# Tuning a minibinder against a Fis-like DNA-binding protein

The surface this binder covers is a set of mostly nonpolar helical faces on a putative Fis-like DNA-binding protein from Pseudomonadota. All structures and outcomes here are computed, so experiments might tell a different story.

The target: MINENEIDRTVRRAIEKYFKDLDGETPCGIYDMVIRCVEKPLIETVLRYSGGNQTRAAELLGLNRNTLRKKMKAYRIK

The starting 70-residue minibinder: MSDFEEYFETLDELREQAEKVGDDKRREKALILVDTSVSVGENLQEAGKLKRLRFVAPILIAIIRNVINQ

Modelled complex:
């Protein structure tokens, strides 16, 4: 069984590996690298599971409706 | 077998496990996470972003396993 401590360790290892693999490159865009590549598909998938109902999608995501609408606009999700 | 192929194969195995979760809400959450992870992998494969896959894949797999095993 994987618990929250194991997720924390996995994230830390991934970040450490990223910095190790930079090989002299300047680290940039870590927030965008992690958040955008997961968050957009997550919202799209939850909307599909919700039949396009934004109120239900927001509930599944744990977001209020206004926040979901803003993210949809930012990601250009119809 | 490439890293993308291994990732997608692991997600196929996790989907089979998720489908067997008895609790309806937990099963739906797990399947949403598998579908999201497939989309992430497809986007990264199309963009040729192997390093990004290596970063996010273990995290996504761990999250899915955590939901399945709650």
């Amino acid at each position: 069984m994987i618990n929250e401590n194991e997720i924390d360790r996995t994230v830390r290892r991934a970040i450490e590996k990223y910095f190790k693999d930079l090989d002299g490159e300047t680290p940039c865009g870590i927030y965008d690298m992690v958040i955008r590549c997961v968050e957009k598909p997550l919202i799209e998938t939850v909307l599909r599971y919700s039949g396009g109902n934004q109120t239900r999608a927001a509930e599944l995501l744990g977001l209020n409706r206004n926040t979901l609408r803003k993210k949809m606009k930012a990601y250009r999700i119809k | 077998m490439s890293d993308f192929e291994e990732y997608f194969e692991t997600l196929d195995e996790l989907r089979e496990q998720a489908e067997k979760v008895g609790d309806d809400k937990r099963r739906e959450k797990a399947l949403i996470l598998v579908d999201t992870s497939v989309s992430v992998g497809e986007n990264l494969q199309e963009a040729g972003k192997l390093k990004r896959l290596r970063f996010v894949a273990p995290i996504l797999i761990a999250i899915i396993r955590n939901v399945i095993n709650q």

The binder's second helix lies against target V38, P41, L42 and Y49, with salt bridges to R48 and R56. Its third helix runs along the target from I7 to Y18 and also meets M33, V34 and C37. Each variant is built on the best design so far, called the reference, and compared with it.

1. What effect do I63F and N69Q have on affinity? Both sit in the binder's third helix, where I63 rests on target I7 and N69 has no lasting contact. The prediction shows no discernible effect, and the starting design remains the reference. F63 still rests on I7 and Q69 finds no partner, so the larger side chains seem to add nothing.

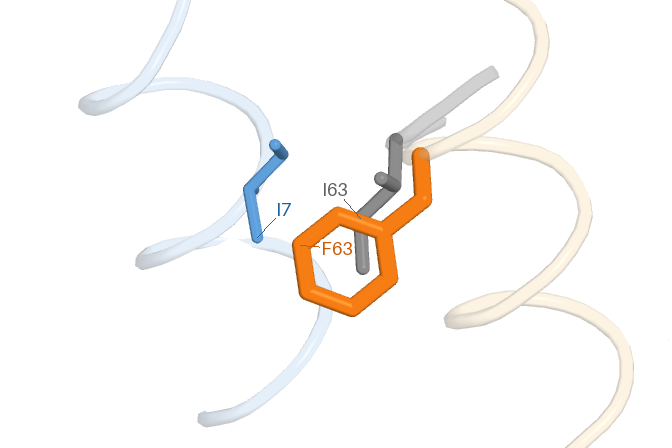
Binder mutation I63F beside target I7, with the old side chain in gray, the new one in orange and the target residue in blue. Here and below, any dashes link polar atoms that lie close in one sampled model; the text goes by what most predictions agree on, which may be fewer bonds.

2. In what direction, if any, does A62I move binding? Binder A62, in the third helix, only grazes target I7 and T10. Predicted binding stays put, and the mutation is set aside. I62 packs against target E6, I7 and T10, and binder K51 gains a hydrogen bond to the backbone of target D21. These added contacts leave the flat result unexplained.

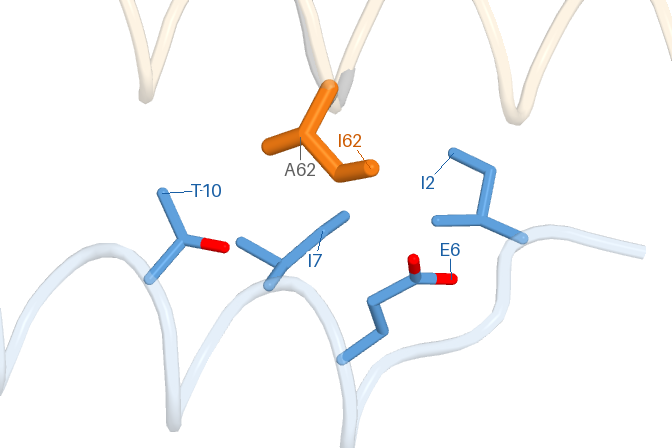
Binder mutation A62I with target I2, E6, I7 and T10.

3. Is L31Y a gain-of-affinity mutation? Binder L31, in the second helix, just brushes target Y49. No, predicted affinity is essentially unchanged, and the reference keeps its leucine. The new tyrosine does settle against Y49, but binder E28, I32 and D35 already touch that residue, so another neighbor may have little to offer.

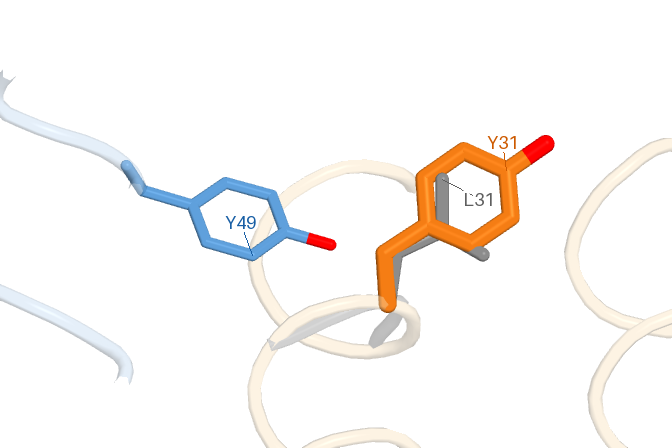
Binder mutation L31Y next to target Y49.

4. Is the binder improved by R52L? R52, in its third helix, lies against target M33 and C37. It appears so in the prediction, and this variant becomes the reference. L52 keeps the same partners, although binder F55 loses touch with M33. Leucine probably suits these sulfur-containing, largely nonpolar side chains because it covers them without drawing a charge out of water.

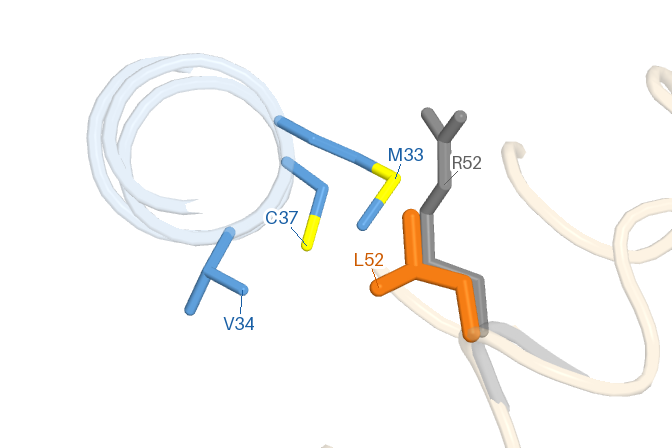
Binder mutation R52L with target M33, V34 and C37.

5. How do I32M and R54S together affect affinity? Binder I32, in the second helix, leans on target Y49, while R54, in the third, makes no consistent contact. Predicted affinity decreases, and neither mutation is kept. The binder can no longer be placed reliably on the target, so there are no new contacts to read. Trading a compact, branched side chain for a flexible one might loosen the packing, but either mutation could be responsible.

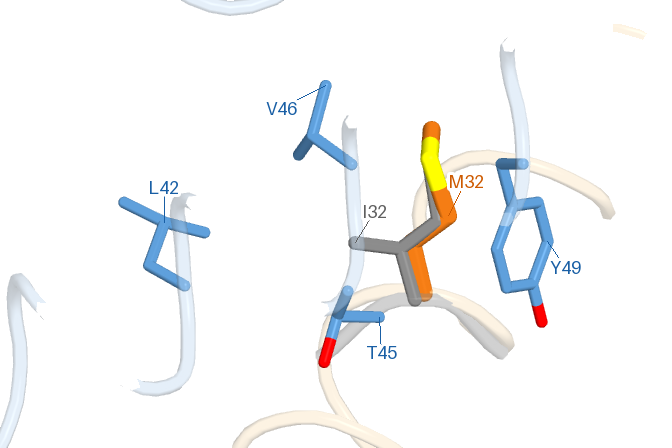
Binder mutation I32M with target L42, T45, V46 and Y49.

6. Which way, if at all, does F55S shift binding? In the reference, this third-helix phenylalanine sits against target Y18 and V34. Modelled binding moves downward, so F55 stays. The resulting complex is too uncertain to describe, but a small, polar serine would plausibly leave this hydrophobic patch poorly covered.

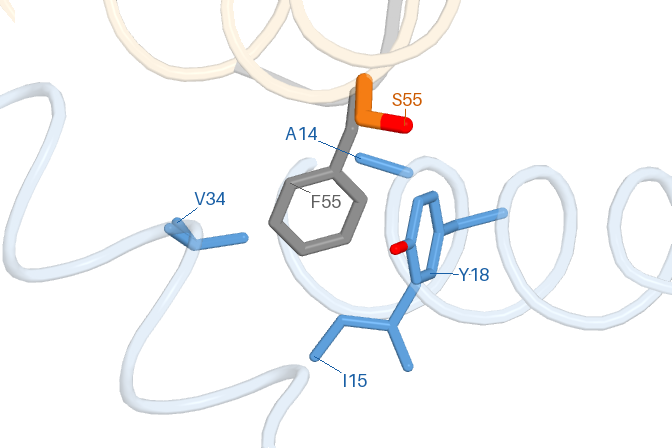
Binder mutation F55S with target A14, I15, Y18 and V34.

7. Does A62F bring a gain in affinity? Binder A62 has no regular contact with the target in the current reference. No, it reduces predicted affinity and is dropped. F62 reaches target E6 and I7, and binder D35 gains packing against target Y49, so the contacts alone do not explain the loss. A broad, rigid ring may fit awkwardly where the smaller isoleucine is tolerated.

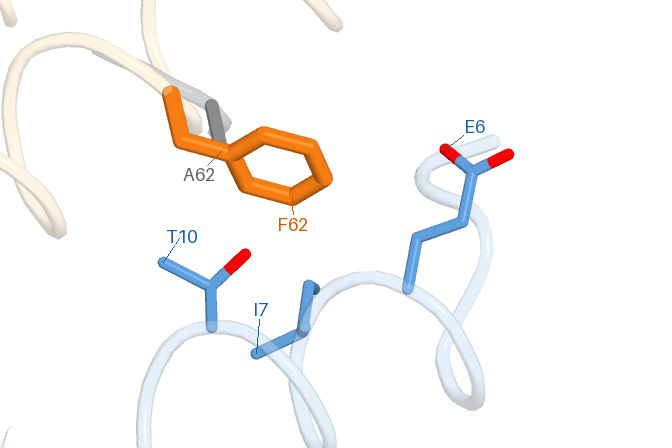
Binder mutation A62F with target E6, I7 and T10.

8. Do K25S and K51L make a better binder? Neither lysine, K25 in the binder's second helix or K51 in its third, holds on to the target. The prediction says they do, and both enter the reference. S25 remains out of contact, while L51 lies against target Y18 and D21, and binder D35 gains packing with target Y49. Leucine against an aromatic ring is a plausible source of the gain, though neither mutation is tested alone.

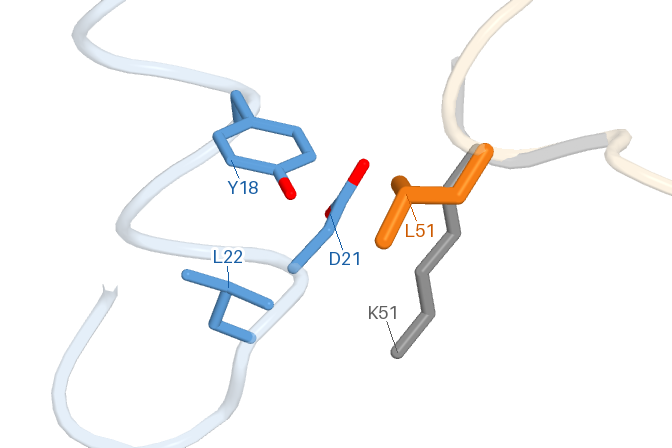
Binder mutation K51L with target Y18, D21 and L22.

9. What does F55L do to affinity? Binder F55 now touches target A14, I15, Y18 and V34. Computed affinity increases, and L55 is carried forward. Leucine keeps A14, I15 and Y18 while giving up V34. Taken with the serine result, this suggests that the site needs a hydrophobic side chain but that shape matters more than sheer size.

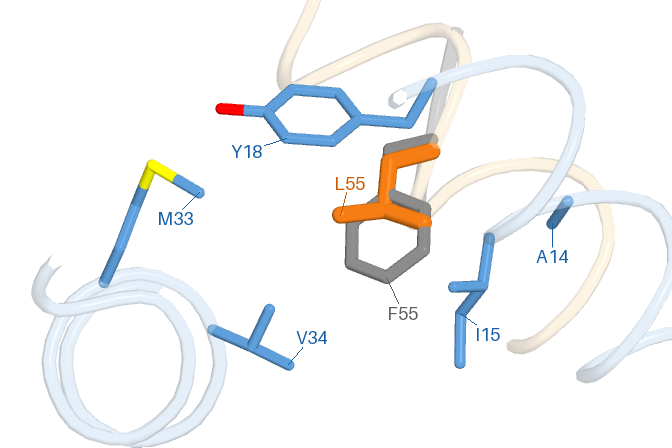
Binder mutation F55L with target A14, I15, Y18, M33 and V34.

10. In which direction, if either, do L31Y and N66Y take binding? Binder L31 skims target Y49, and N66, late in the third helix, touches target I2 and I7. Predicted binding moves upward, and both join the reference. Y31 packs against Y49, while Y66 spreads over target I2, N3, E4 and I7, so the rings may help by covering more surface. The earlier neutral result for L31Y points toward N66Y, but it comes from a different reference and cannot settle the credit.

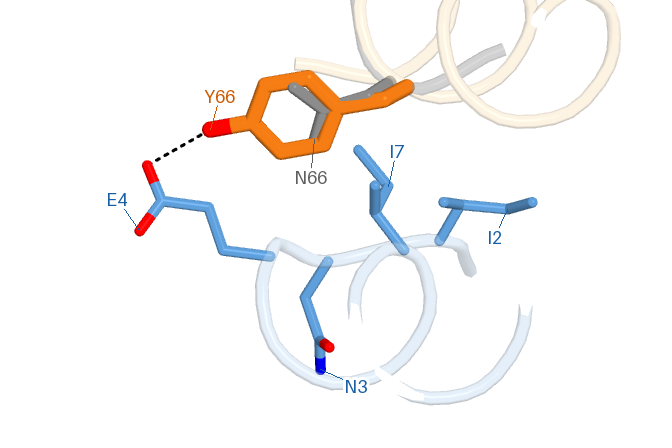
Binder mutation N66Y with target I2, N3, E4 and I7.

11. Do I32V, N43Y and N69W add up to a gain in affinity? Binder I32 rests on target Y49, while N43 in the second helix and N69 in the third graze target P41 and M1, respectively. No, they sharply reduce predicted affinity, and all are discarded. V32 still meets Y49, but neither new aromatic residue finds a stable partner. Exposed rings or thinner packing at position 32 might be costly, though these effects cannot be separated.

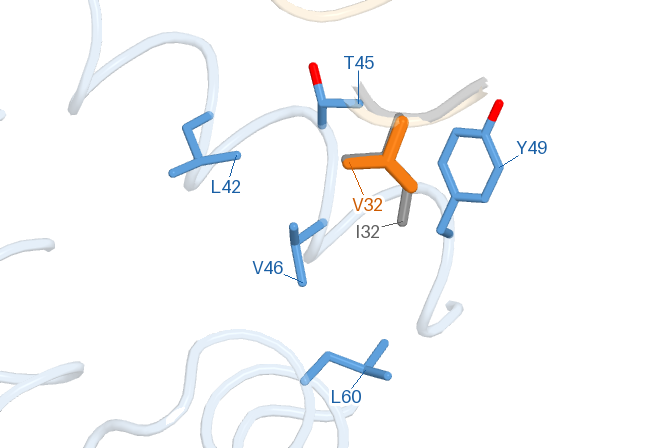
Binder mutation I32V with target L42, T45, V46, Y49 and L60.

12. Does P58E improve the binder? P58, within its third helix, lightly touches target T10 and A14. It appears not: modelled binding worsens, and proline stays. E58 only brushes target T10, R13 and A14, forming no salt bridge with the arginine. The mutation may put an unpaired charge at the edge of the interface, or alter a helix shape that depends on proline.

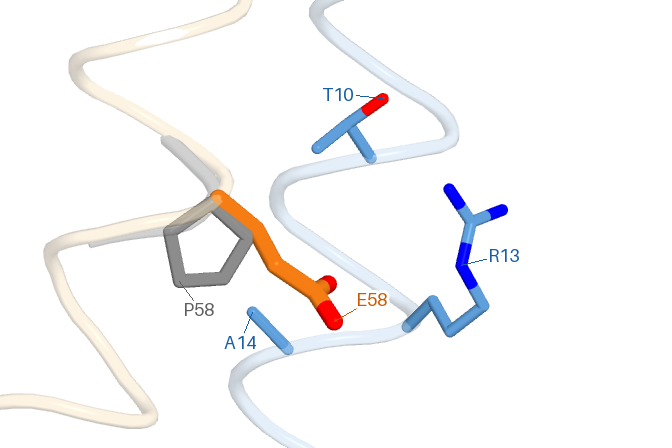
Binder mutation P58E with target T10, R13 and A14.

13. How does affinity respond to Q45R? Q45 sits in the binder's second helix without a steady partner on the target. There is no discernible change in predicted affinity, so the reference stands. R45 does not engage the target either, which is probably why its added charge matters little.

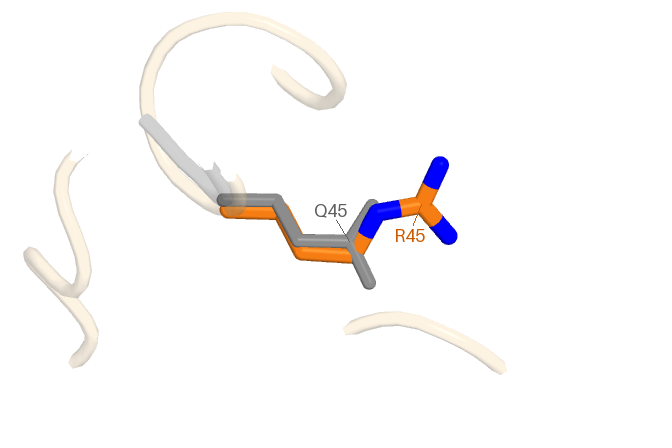
Binder mutation Q45R, with no target residue near enough to be drawn.

14. Where, if anywhere, do V21I, A62I and N69S move binding? Binder V21 is in a loop and out of contact, A62 now rests on target T10, and N69 grazes target M1. Predicted binding goes up, and all three pass into the reference. I21 stays out of contact, S69 brushes target I2, and I62 nestles among target I2, E6, I7 and T10, while binder I63 lets go of I7. The nonpolar packing of I62 may contribute, but A62I alone is neutral in the starting design, so the gain belongs to the combination.

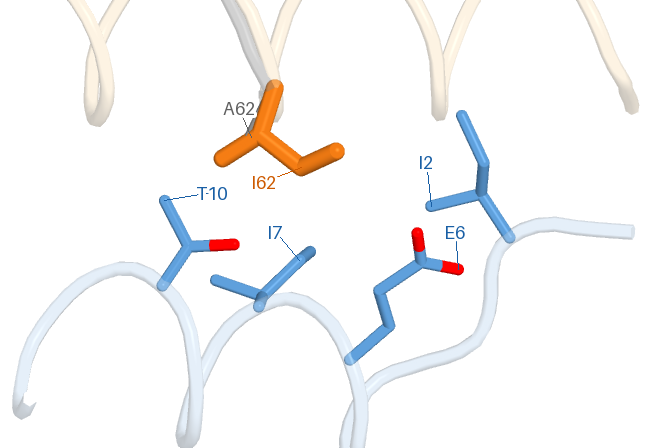
Binder mutation A62I among target I2, E6, I7 and T10.

15. Is I62E a gain-of-affinity mutation? Binder I62 lies against target I2, E6, I7 and T10. No, it greatly reduces computed affinity, and isoleucine is retained. E62 keeps I7 and T10 but loses I2 and brings its negative charge close to target E6. Repulsion and lost hydrophobic packing probably outweigh a contact that binder Y66 gains with target E4.

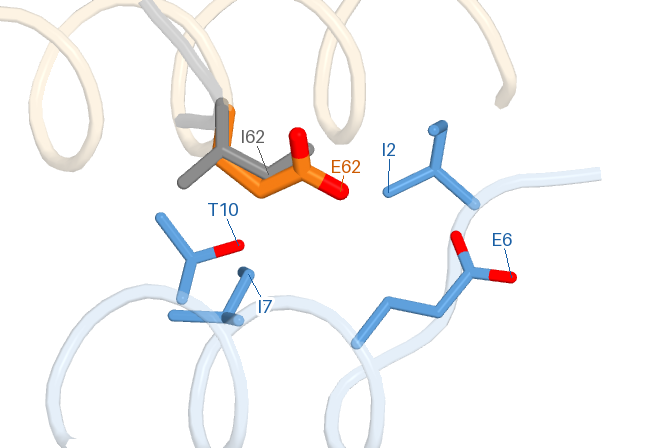
Binder mutation I62E with target I2, E6, I7 and T10.

16. Is the binder better with L55S? Its L55 packs against target A14, I15 and Y18. It appears not: predicted binding is far worse, and leucine stays. S55 touches only Y18. As with the earlier serine at this position, the side chain is probably too short and too polar to cover the patch.

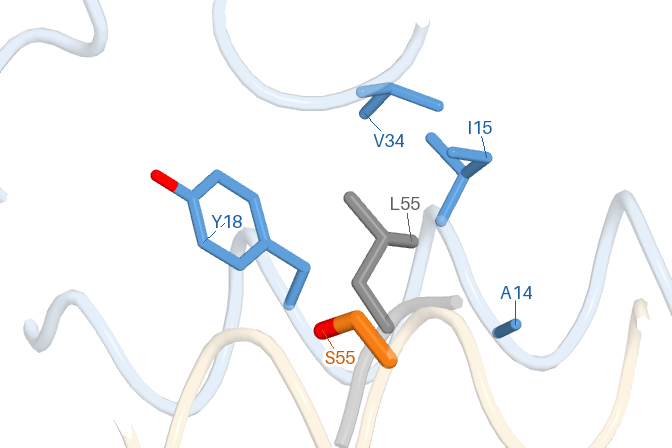
Binder mutation L55S with target A14, I15, Y18 and V34.

The best design overall is variant 14, which carries V21I, K25S, L31Y, K51L, R52L, F55L, A62I, N66Y and N69S. It is predicted to bind far better than the starting design, and its interface is modelled with confidence.

Its sequence: MSDFEEYFETLDELREQAEKIGDDSRREKAYILVDTSVSVGENLQEAGKLLLLRLVAPILIIIIRYVISQ

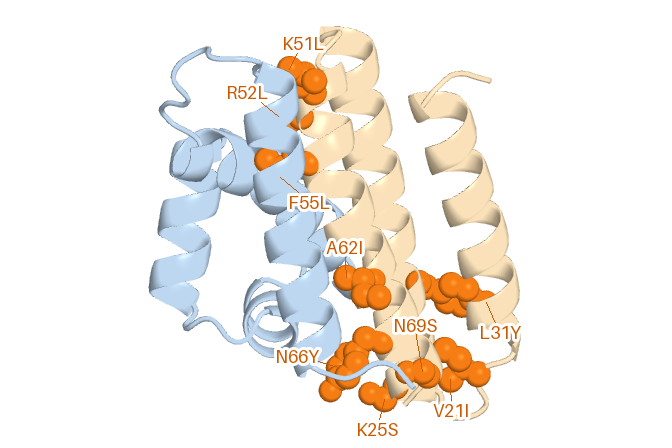
The whole final complex, with the target in pale blue, the binder in pale orange and the side chains that differ from the start as orange spheres.

Against this target, the predictions favor a third helix lined with medium-sized hydrophobic side chains. The clearest cases are binder L52, on target M33 and C37, and binder L55, on target A14, I15 and Y18, since each helps as a single mutation. Binder I59 continues that strip over target V11 and A14. Binder L51 beside target Y18, and binder I62 and Y66 around target I2 and I7, are favored as parts of combinations.

The second helix carries the other side of the modelled interface. Binder E28, Y31, I32 and D35 surround target Y49, with the acidic D35 supplying a hydrogen bond to it and a salt bridge to target R48. The compact binder residues T36 and V40 cover target V38, P41 and L42. Most of these positions are never varied, so their ideal side chains remain open.

The predictions disfavor serine at binder position 55, glutamate at 58 or 62, and phenylalanine at 62, and they offer no support for aromatic rings that find no partner. What they favor most consistently is a nonpolar side chain sized to the patch it covers, with negative charge kept away from target E6.